# Reshaping a minibinder for a phage tail assembly protein

The target is a phage tail assembly protein from Pasteurellaceae, or possibly one domain of it. Its binding site is mostly helical, with a hydrophobic patch of aromatic and aliphatic side chains bordered by charged residues, many of them acidic.

Target sequence: MANAAQQVLTNLRVQTTYKLQYPIALPDGRVIETLDVRRPKGKDFRLLDEKGFDPEKDGVKILRFYIQQLTTLVPEDIDELDAADIKGLNNLLEDMLIEGKSDK

The starting design is a 94-residue minibinder with three helices. Helix 3 lies across the hydrophobic patch, while helices 1 and 2 meet its edges.

Starting binder: DERRRRRREKRRLLRKIRRLIRILRRLIRRIRREMDDDESKRITYFLEALADVVEKAADSMESEDSSGDLLLLYYYEWQLVVAIANLIFRLENQ

Here is the predicted structure of the unmutated complex.
Amino acid sequence: MANAAQQVLTNLRVQTTYKLQYPIALPDGRVIETLDVRRPKGKDFRLLDEKGFDPEKDGVKILRFYIQQLTTLVPEDIDELDAADIKGLNNLLEDMLIEGKSDK
Amino acid sequence: DERRRRRREKRRLLRKIRRLIRILRRLIRRIRREMDDDESKRITYFLEALADVVEKAADSMESEDSSGDLLLLYYYEWQLVVAIANLIFRLENQ
Repeated sequence: MANAAQQVLTNLRVQTTYKLQYPIALPDGRVIETLDVRRPKGKDFRLLDEKGFDPEKDGVKILRFYIQQLTTLVPEDIDELDAADIKGLNNLLEDMLIEGKSDK
Repeated sequence: DERRRRRREKRRLLRKIRRLIRILRRLIRRIRREMDDDESKRITYFLEALADVVEKAADSMESEDSSGDLLLLYYYEWQLVVAIANLIFRLENQ
């Protein structure tokens, strides 16, 4: 088990809620108005490596991969995201990157 | 054995990370030439610092063998890939 301090830090940074500008209607009749975006784990890092993306060519595919890994959206639902929300999620990913940076 | 496989994967990841750092720095220079808004300056400042931190960590890991190195290298790869993809996105949407 993680120690209490480690657990508290993990709980404080478990996820971020992103509000969709254009909600997504799921095939089962539910409507997604927000996305919970979890923080990446070691498994996600290894999966990224296994995909072998070319970051200069595959930018859209890489963003879709991150959304698929860090949210509950399946690929079909990701394809229904509005361009404004794609941009919003990209900005959120940048913010997570900046927050995760250890410059000391 | 497992130790040999781990060292081989570590060397592979280090090589990949150094290549990603070169790509990232090239894109940062390109963004600085082509875009002059405050947001682009802010993001390139942070990404340049990221490249420096990762490079120093990679150099340190090359000379030492500590537990958890592979996970940290996968994490750095993730960060560099995200950074590169974001800069490409900005260049395509200027």

Each step applies one or more script-chosen swaps to the best design so far and compares the result with that design. Swaps always refer to binder residues. All structures and binding outcomes here are computed predictions, with no affinity measurements behind them.

## Step 1: R90H

Binder R90, on helix 3, forms a salt bridge with target E94. Swapping it for histidine is predicted to be deleterious.

H90 only grazes target K87 and N91, and the binder's I43 and F89 also lose contacts. Histidine is shorter and mostly uncharged, so it probably cannot replace arginine beside this acidic edge.

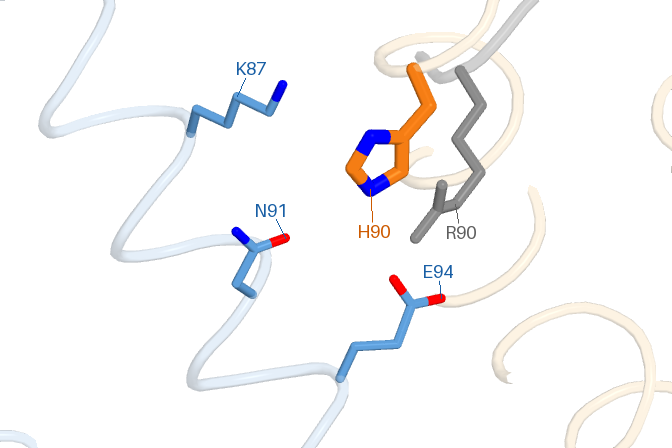
R90H with target K87, N91 and E94, showing the old side chain in gray, the new one in orange and target residues in blue. The close-ups each come from a single predicted structure, whose polar contacts are dashed; a bond that most other predictions lack is treated as absent in the text.

## Step 2: N86S

One helical turn away, binder N86 rests against target E94. With serine here, predicted binding is improved, and the swap is carried forward.

S86 keeps that contact and hydrogen bonds to target N90 and E94, while binder I43 now reaches E94 too. The gain may come from those bonds, or simply from a smaller side chain letting the helices settle together.

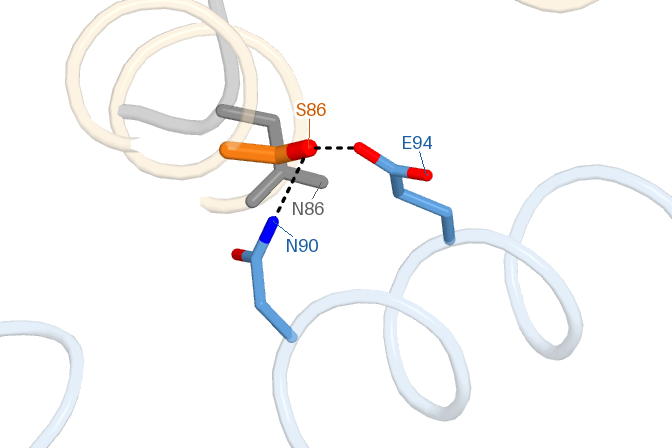
N86S beside target N90 and E94.

## Step 3: W78Y

Binder W78 sits in a pocket lined by target P40, F45, L48 and Y66. Tyrosine in its place reduces predicted binding.

Y78 keeps most of these neighbors and adds target D44, but loses Y66. Its single ring likely fills the pocket less completely than tryptophan's fused rings.

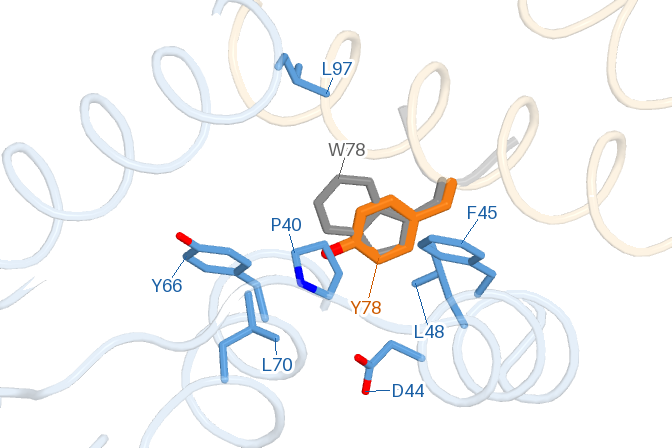
W78Y among target P40, D44, F45, L48 and Y66.

## Step 4: E77N

Binder E77, on helix 3, lies against target D49, putting like charges close together. The swap to uncharged asparagine is predicted to be strongly deleterious.

N77 hardly reaches D49. Binder L71 also leaves target G42, and the backbone of binder V82 loses its hydrogen bond to target Y66. Glutamate may help seat helix 3 in a way that outweighs the apparent repulsion.

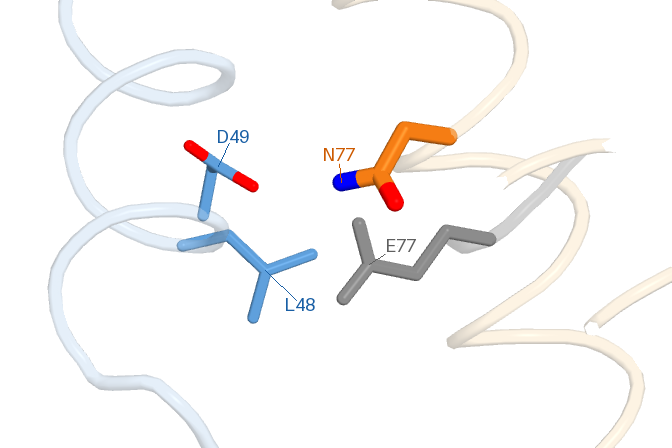
E77N next to target L48 and D49.

## Step 5: R12N, V82I and R90N

Two binder arginines become asparagine, and a valine becomes isoleucine. R12, on helix 1, forms a salt bridge with target D49, while R90 pairs with target E94 and hydrogen bonds to N91. V82 touches target Y66, L93 and L97. Together, the swaps reduce predicted binding.

N12 has no lasting contact, I82 keeps valine's partners, and the binder's new N90 hydrogen bonds to target N90 and E94. The lost salt bridges are a plausible cause, though this step cannot separate the swaps.

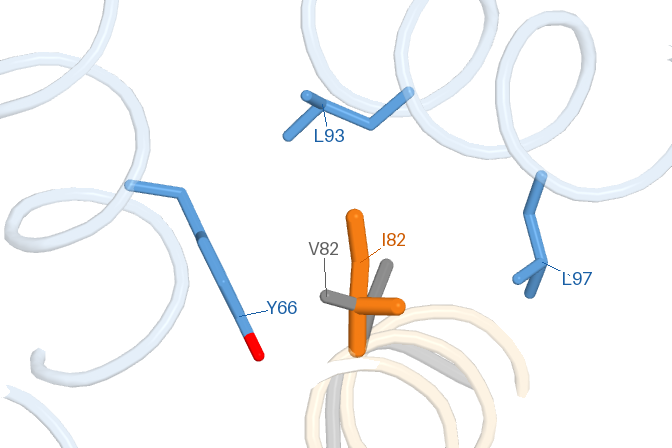
V82I with target Y66, L93 and L97.

## Step 6: E77Y

Binder E77, the acidic neighbor of target D49, now becomes tyrosine. Predicted binding is sharply reduced.

Y77 leans on target L48 and D49, and binder R42 gains a salt bridge to target D95, but contacts with target G42 and K101 drop away. Neither a small amide nor a large ring replaces glutamate, and the contacts do not fully explain why.

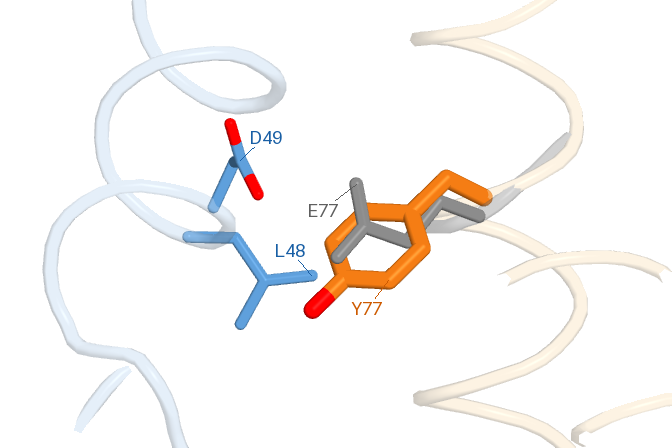
E77Y alongside target L48 and D49.

## Step 7: W78F

Phenylalanine takes the place of binder W78 among target P40, F45, L48 and Y66. This swap is predicted to be deleterious.

F78 retains all those partners and adds target D44, while binder L71 loses target G42. Touching the same residues need not mean filling the same space, and the smaller ring probably buries less surface.

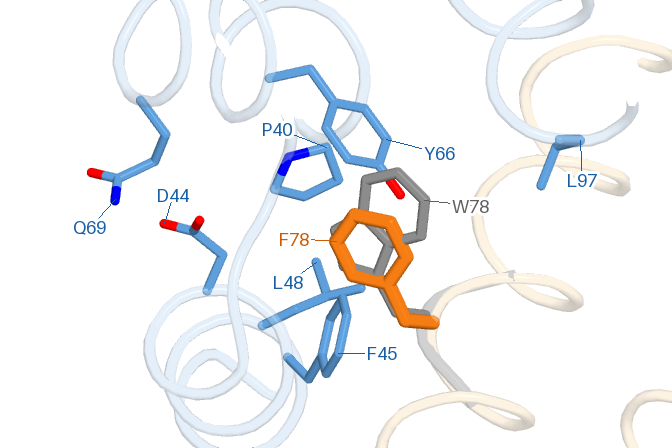
W78F surrounded by target P40, D44, F45, L48 and Y66.

## Step 8: V81Q, V82I and A83P

Three consecutive residues on helix 3 change. Binder V81 contacts target L48 and I62, V82 meets target Y66, L93 and L97, and A83 just brushes L97. The combination greatly reduces predicted binding.

Q81 loses I62, while I82 and P83 keep their predecessors' contacts. Proline tends to distort helices, and glutamine brings a polar group into a greasy patch. Either could be responsible, and a cost from isoleucine cannot be excluded.

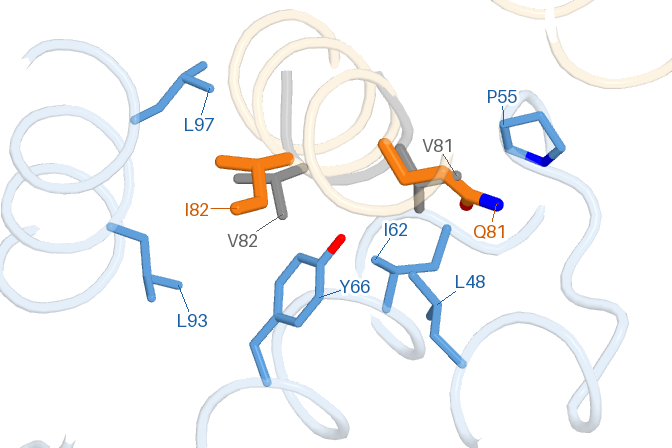
V82I and V81Q with target L48, I62, Y66, L93 and L97.

## Step 9: Y75W

Binder Y75, on helix 3, rests on target F45. When it grows to tryptophan, predicted binding is reduced.

W75 still touches only F45. Elsewhere, binder L71 loses target G42, and binder E39 comes near the like charge of target D95. The extra bulk may shift the binder without finding a new partner.

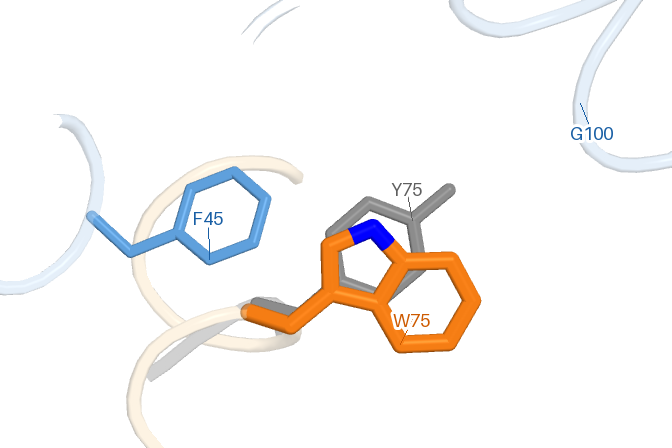
Y75W near target F45 and G100.

## Step 10: V82R

Binder V82 nestles against target Y66, L93 and L97, with its backbone hydrogen bonded to Y66. Arginine here is predicted to be beneficial, and it joins N86S in the best design so far.

R82 preserves those contacts and adds a hydrogen bond to target N90. The backbone of binder W78 also gains one to target Y66. Arginine's hydrocarbon stem can plausibly do valine's job while its charged tip reaches more polar surroundings.

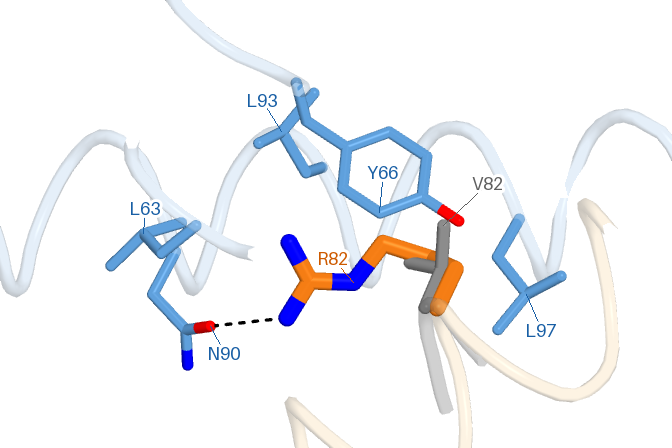
V82R among target L63, Y66, N90, L93 and L97.

## Step 11: Y75Q

Glutamine replaces binder Y75, whose ring lies against target F45. Predicted binding is essentially unchanged, so the best design so far stays as it is.

Q75 maintains the F45 contact, although binder F89 loses touch with target I86. An aromatic ring appears unnecessary at position 75.

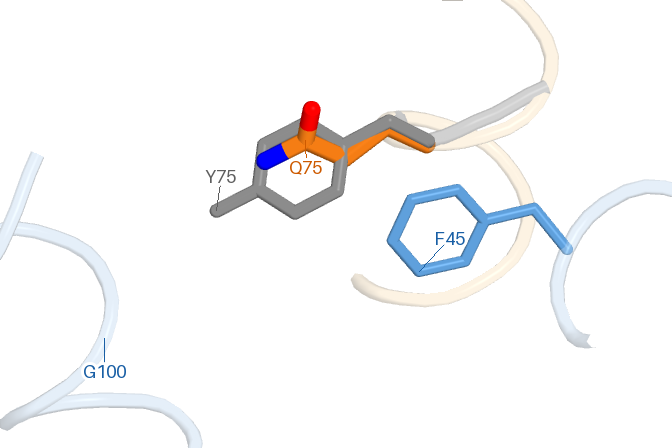
Y75Q near target F45 and G100.

## Step 12: I43L

On helix 2, binder I43 contacts target E94 and I98. Its isomer leucine is predicted to be neutral and is not adopted.

L43 makes only glancing contact with these residues, which suggests that a snug fit here contributes little.

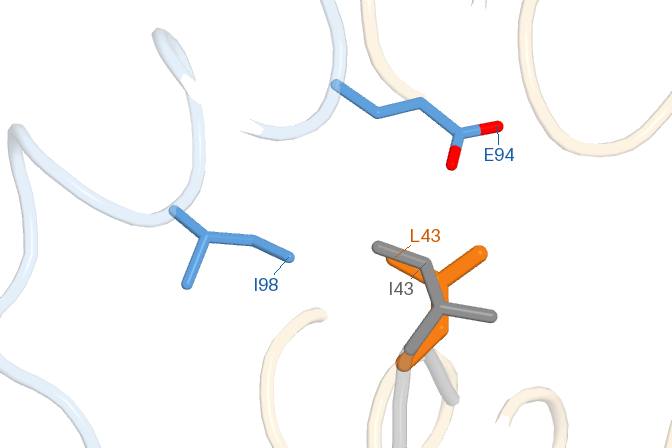
I43L beside target E94 and I98.

## Step 13: E39R, L47F and Y75Q

On helix 2, binder E39 sits near the like charges of target E94 and D95, and L47 scarcely reaches target L97. On helix 3, Y75 touches target F45. With arginine, phenylalanine and glutamine in these positions, predicted binding is improved, and all three swaps are kept.

R39 forms salt bridges with E94 and D95 and hydrogen bonds to the side chain and backbone of target N91. F47 settles onto L97 as binder F46 leaves it, and Q75 stays against F45. Since Y75Q alone is neutral, the gain likely comes from the charge reversal, the added hydrophobic contact, or both.

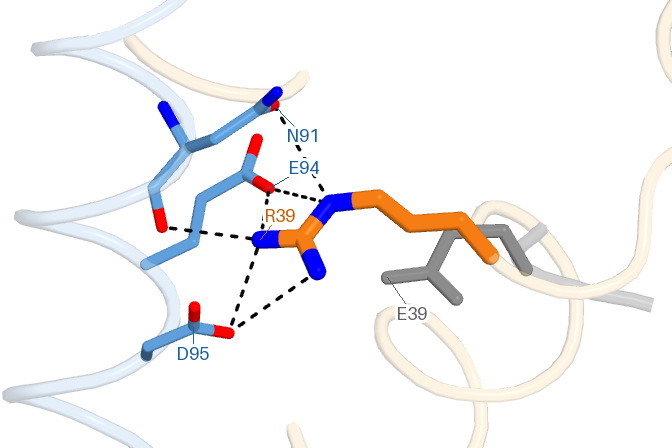
E39R with target N91, E94 and D95.

## Step 14: A83Q

Binder A83 makes only faint contact with target L97. Lengthening it to glutamine is predicted to be highly deleterious.

Q83 touches target I98, but the binder now sits on the target in a different way. The original arrangement probably has little room beyond alanine's methyl group.

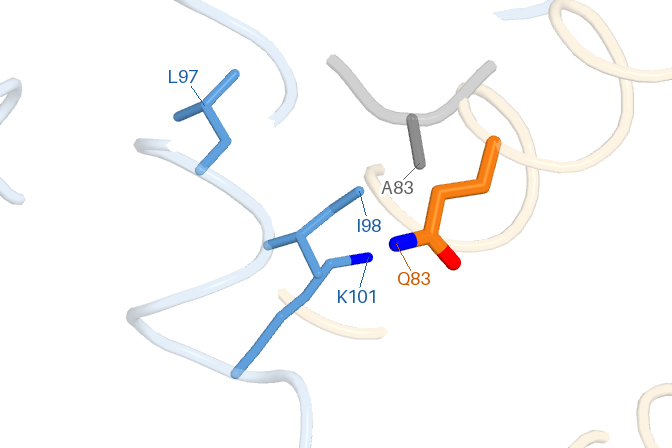
A83Q with target L97, I98 and K101.

## Step 15: A83W

The same binder alanine, at the fringe of target L97, becomes tryptophan. Predicted binding is greatly reduced.

The binder can no longer be placed reliably on the target, so any contacts of W83 are uncertain. The result is consistent with a tight space at position 83.

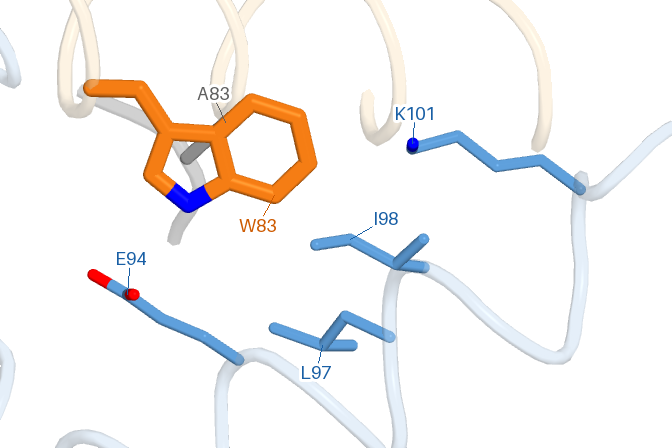
A83W with target E94, L97, I98 and K101.

## Step 16: Y74W, W78K and R82Y

These swaps all fall on helix 3. Binder Y74 lies against target F45, R46 and D49, W78 fills the hydrophobic pocket, and R82 contacts target Y66, L93 and L97. As a set, they are predicted to be strongly deleterious.

W74 meets target G42 and F45 and hydrogen bonds to D49. Y82 trades L97 for target E94 and hydrogen bonds to target N90. K78 keeps only F45 from the pocket and pairs with D49, which loses its salt bridges to binder R12 and K16. Emptying the pocket is a likely cost, given the earlier W78 swaps, but the other changes may contribute.

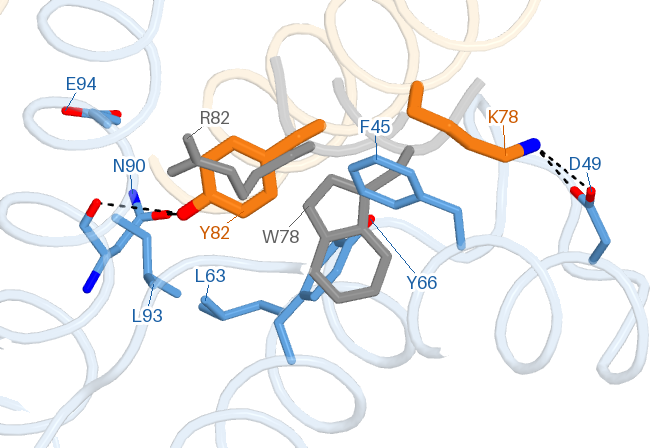
R82Y and W78K with target F45, D49, Y66, N90, L93 and E94.

## Step 17: S86G

Binder S86 touches target E94 and hydrogen bonds to it. Removing the side chain with glycine leaves predicted binding about the same, and serine stays.

G86 only skims target N90 and E94. Meanwhile, binder F47 reaches E94, and binder R82 hydrogen bonds to the backbone of target N90. These contacts may compensate, or small size may matter more here than serine's hydroxyl.

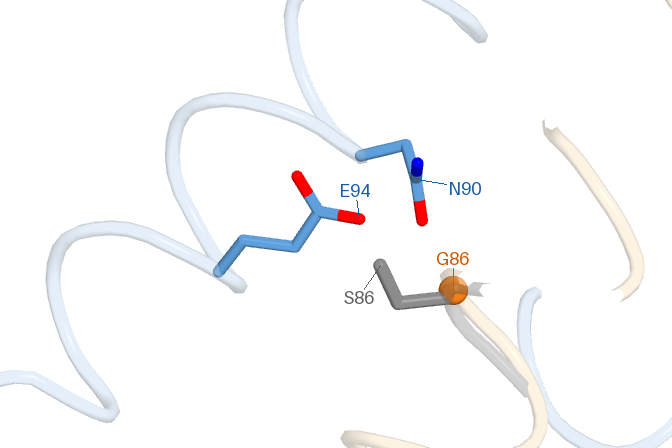
S86G beside target N90 and E94.

## Step 18: Y45R

Binder Y45, on helix 2, has no persistent contact with the target. The swap to arginine is predicted to be neutral and is not retained.

R45 finds no stable partner either, although binder F46 regains target L97. Position 45 probably lies too far from the interface to matter much.

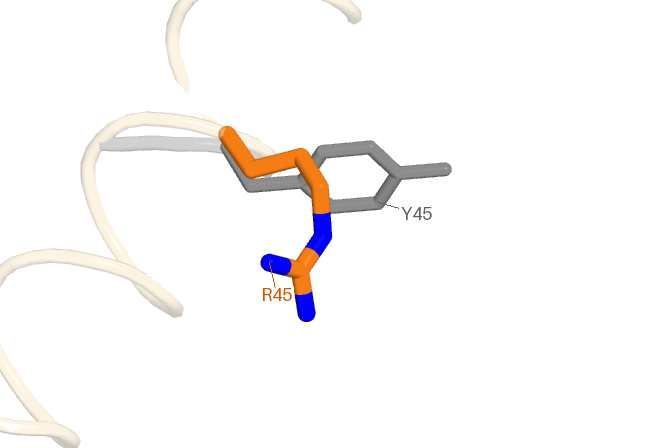
Y45R, with no target residue close enough to be drawn.

## The final design

The best design overall comes from step 13 and carries E39R, L47F, Y75Q, V82R and N86S. Its predicted binding is greatly improved over the start, and its interface is modelled with confidence.

Final binder: DERRRRRREKRRLLRKIRRLIRILRRLIRRIRREMDDDRSKRITYFFEALADVVEKAADSMESEDSSGDLLLLYQYEWQLVRAIASLIFRLENQ

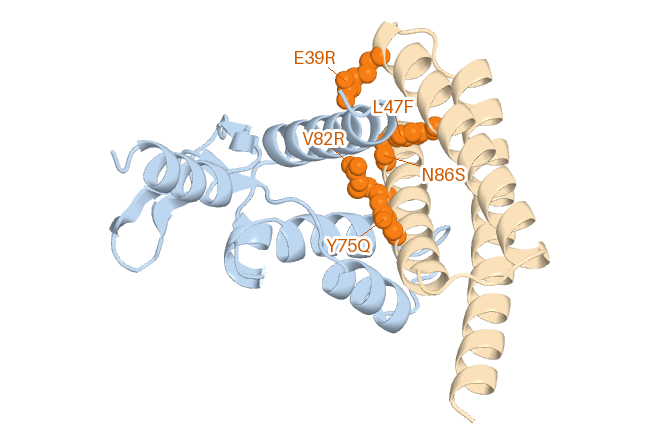
The final complex, with the target in pale blue, the binder in pale orange and side chains that differ from the start as orange spheres.

## What this target wants from a binder

The predictions favor a hydrophobic center carried by helix 3. Binder W78 occupies the pocket around target F45, L48 and Y66, where smaller aromatic rings fare worse. Binder V81 covers target L48 and I62, and R82 lays its long side chain against target Y66, L93 and L97. From helix 2, binder F47 also covers L97.

Around that center, the predictions favor positive side chains facing the target's acids. Binder R12 and K16 meet target D49, binder R26 meets target E56, and binder R39, R42 and R90 serve the patch at target E94 and D95. Of these, only R90 is tested alone. Charge matching also has an exception, since binder E77 is strongly preferred over asparagine or tyrosine despite sitting beside target D49.

Small residues suit binder positions 83 and 86, with alanine at the first and serine or glycine at the second. Position 75 accepts tyrosine or glutamine better than tryptophan, and positions 43 and 45 tolerate the swaps tried. To preserve predicted binding, avoid shrinking W78, enlarging A83 or stripping away the salt bridges, and be wary of proline or short polar side chains in the hydrophobic middle of helix 3.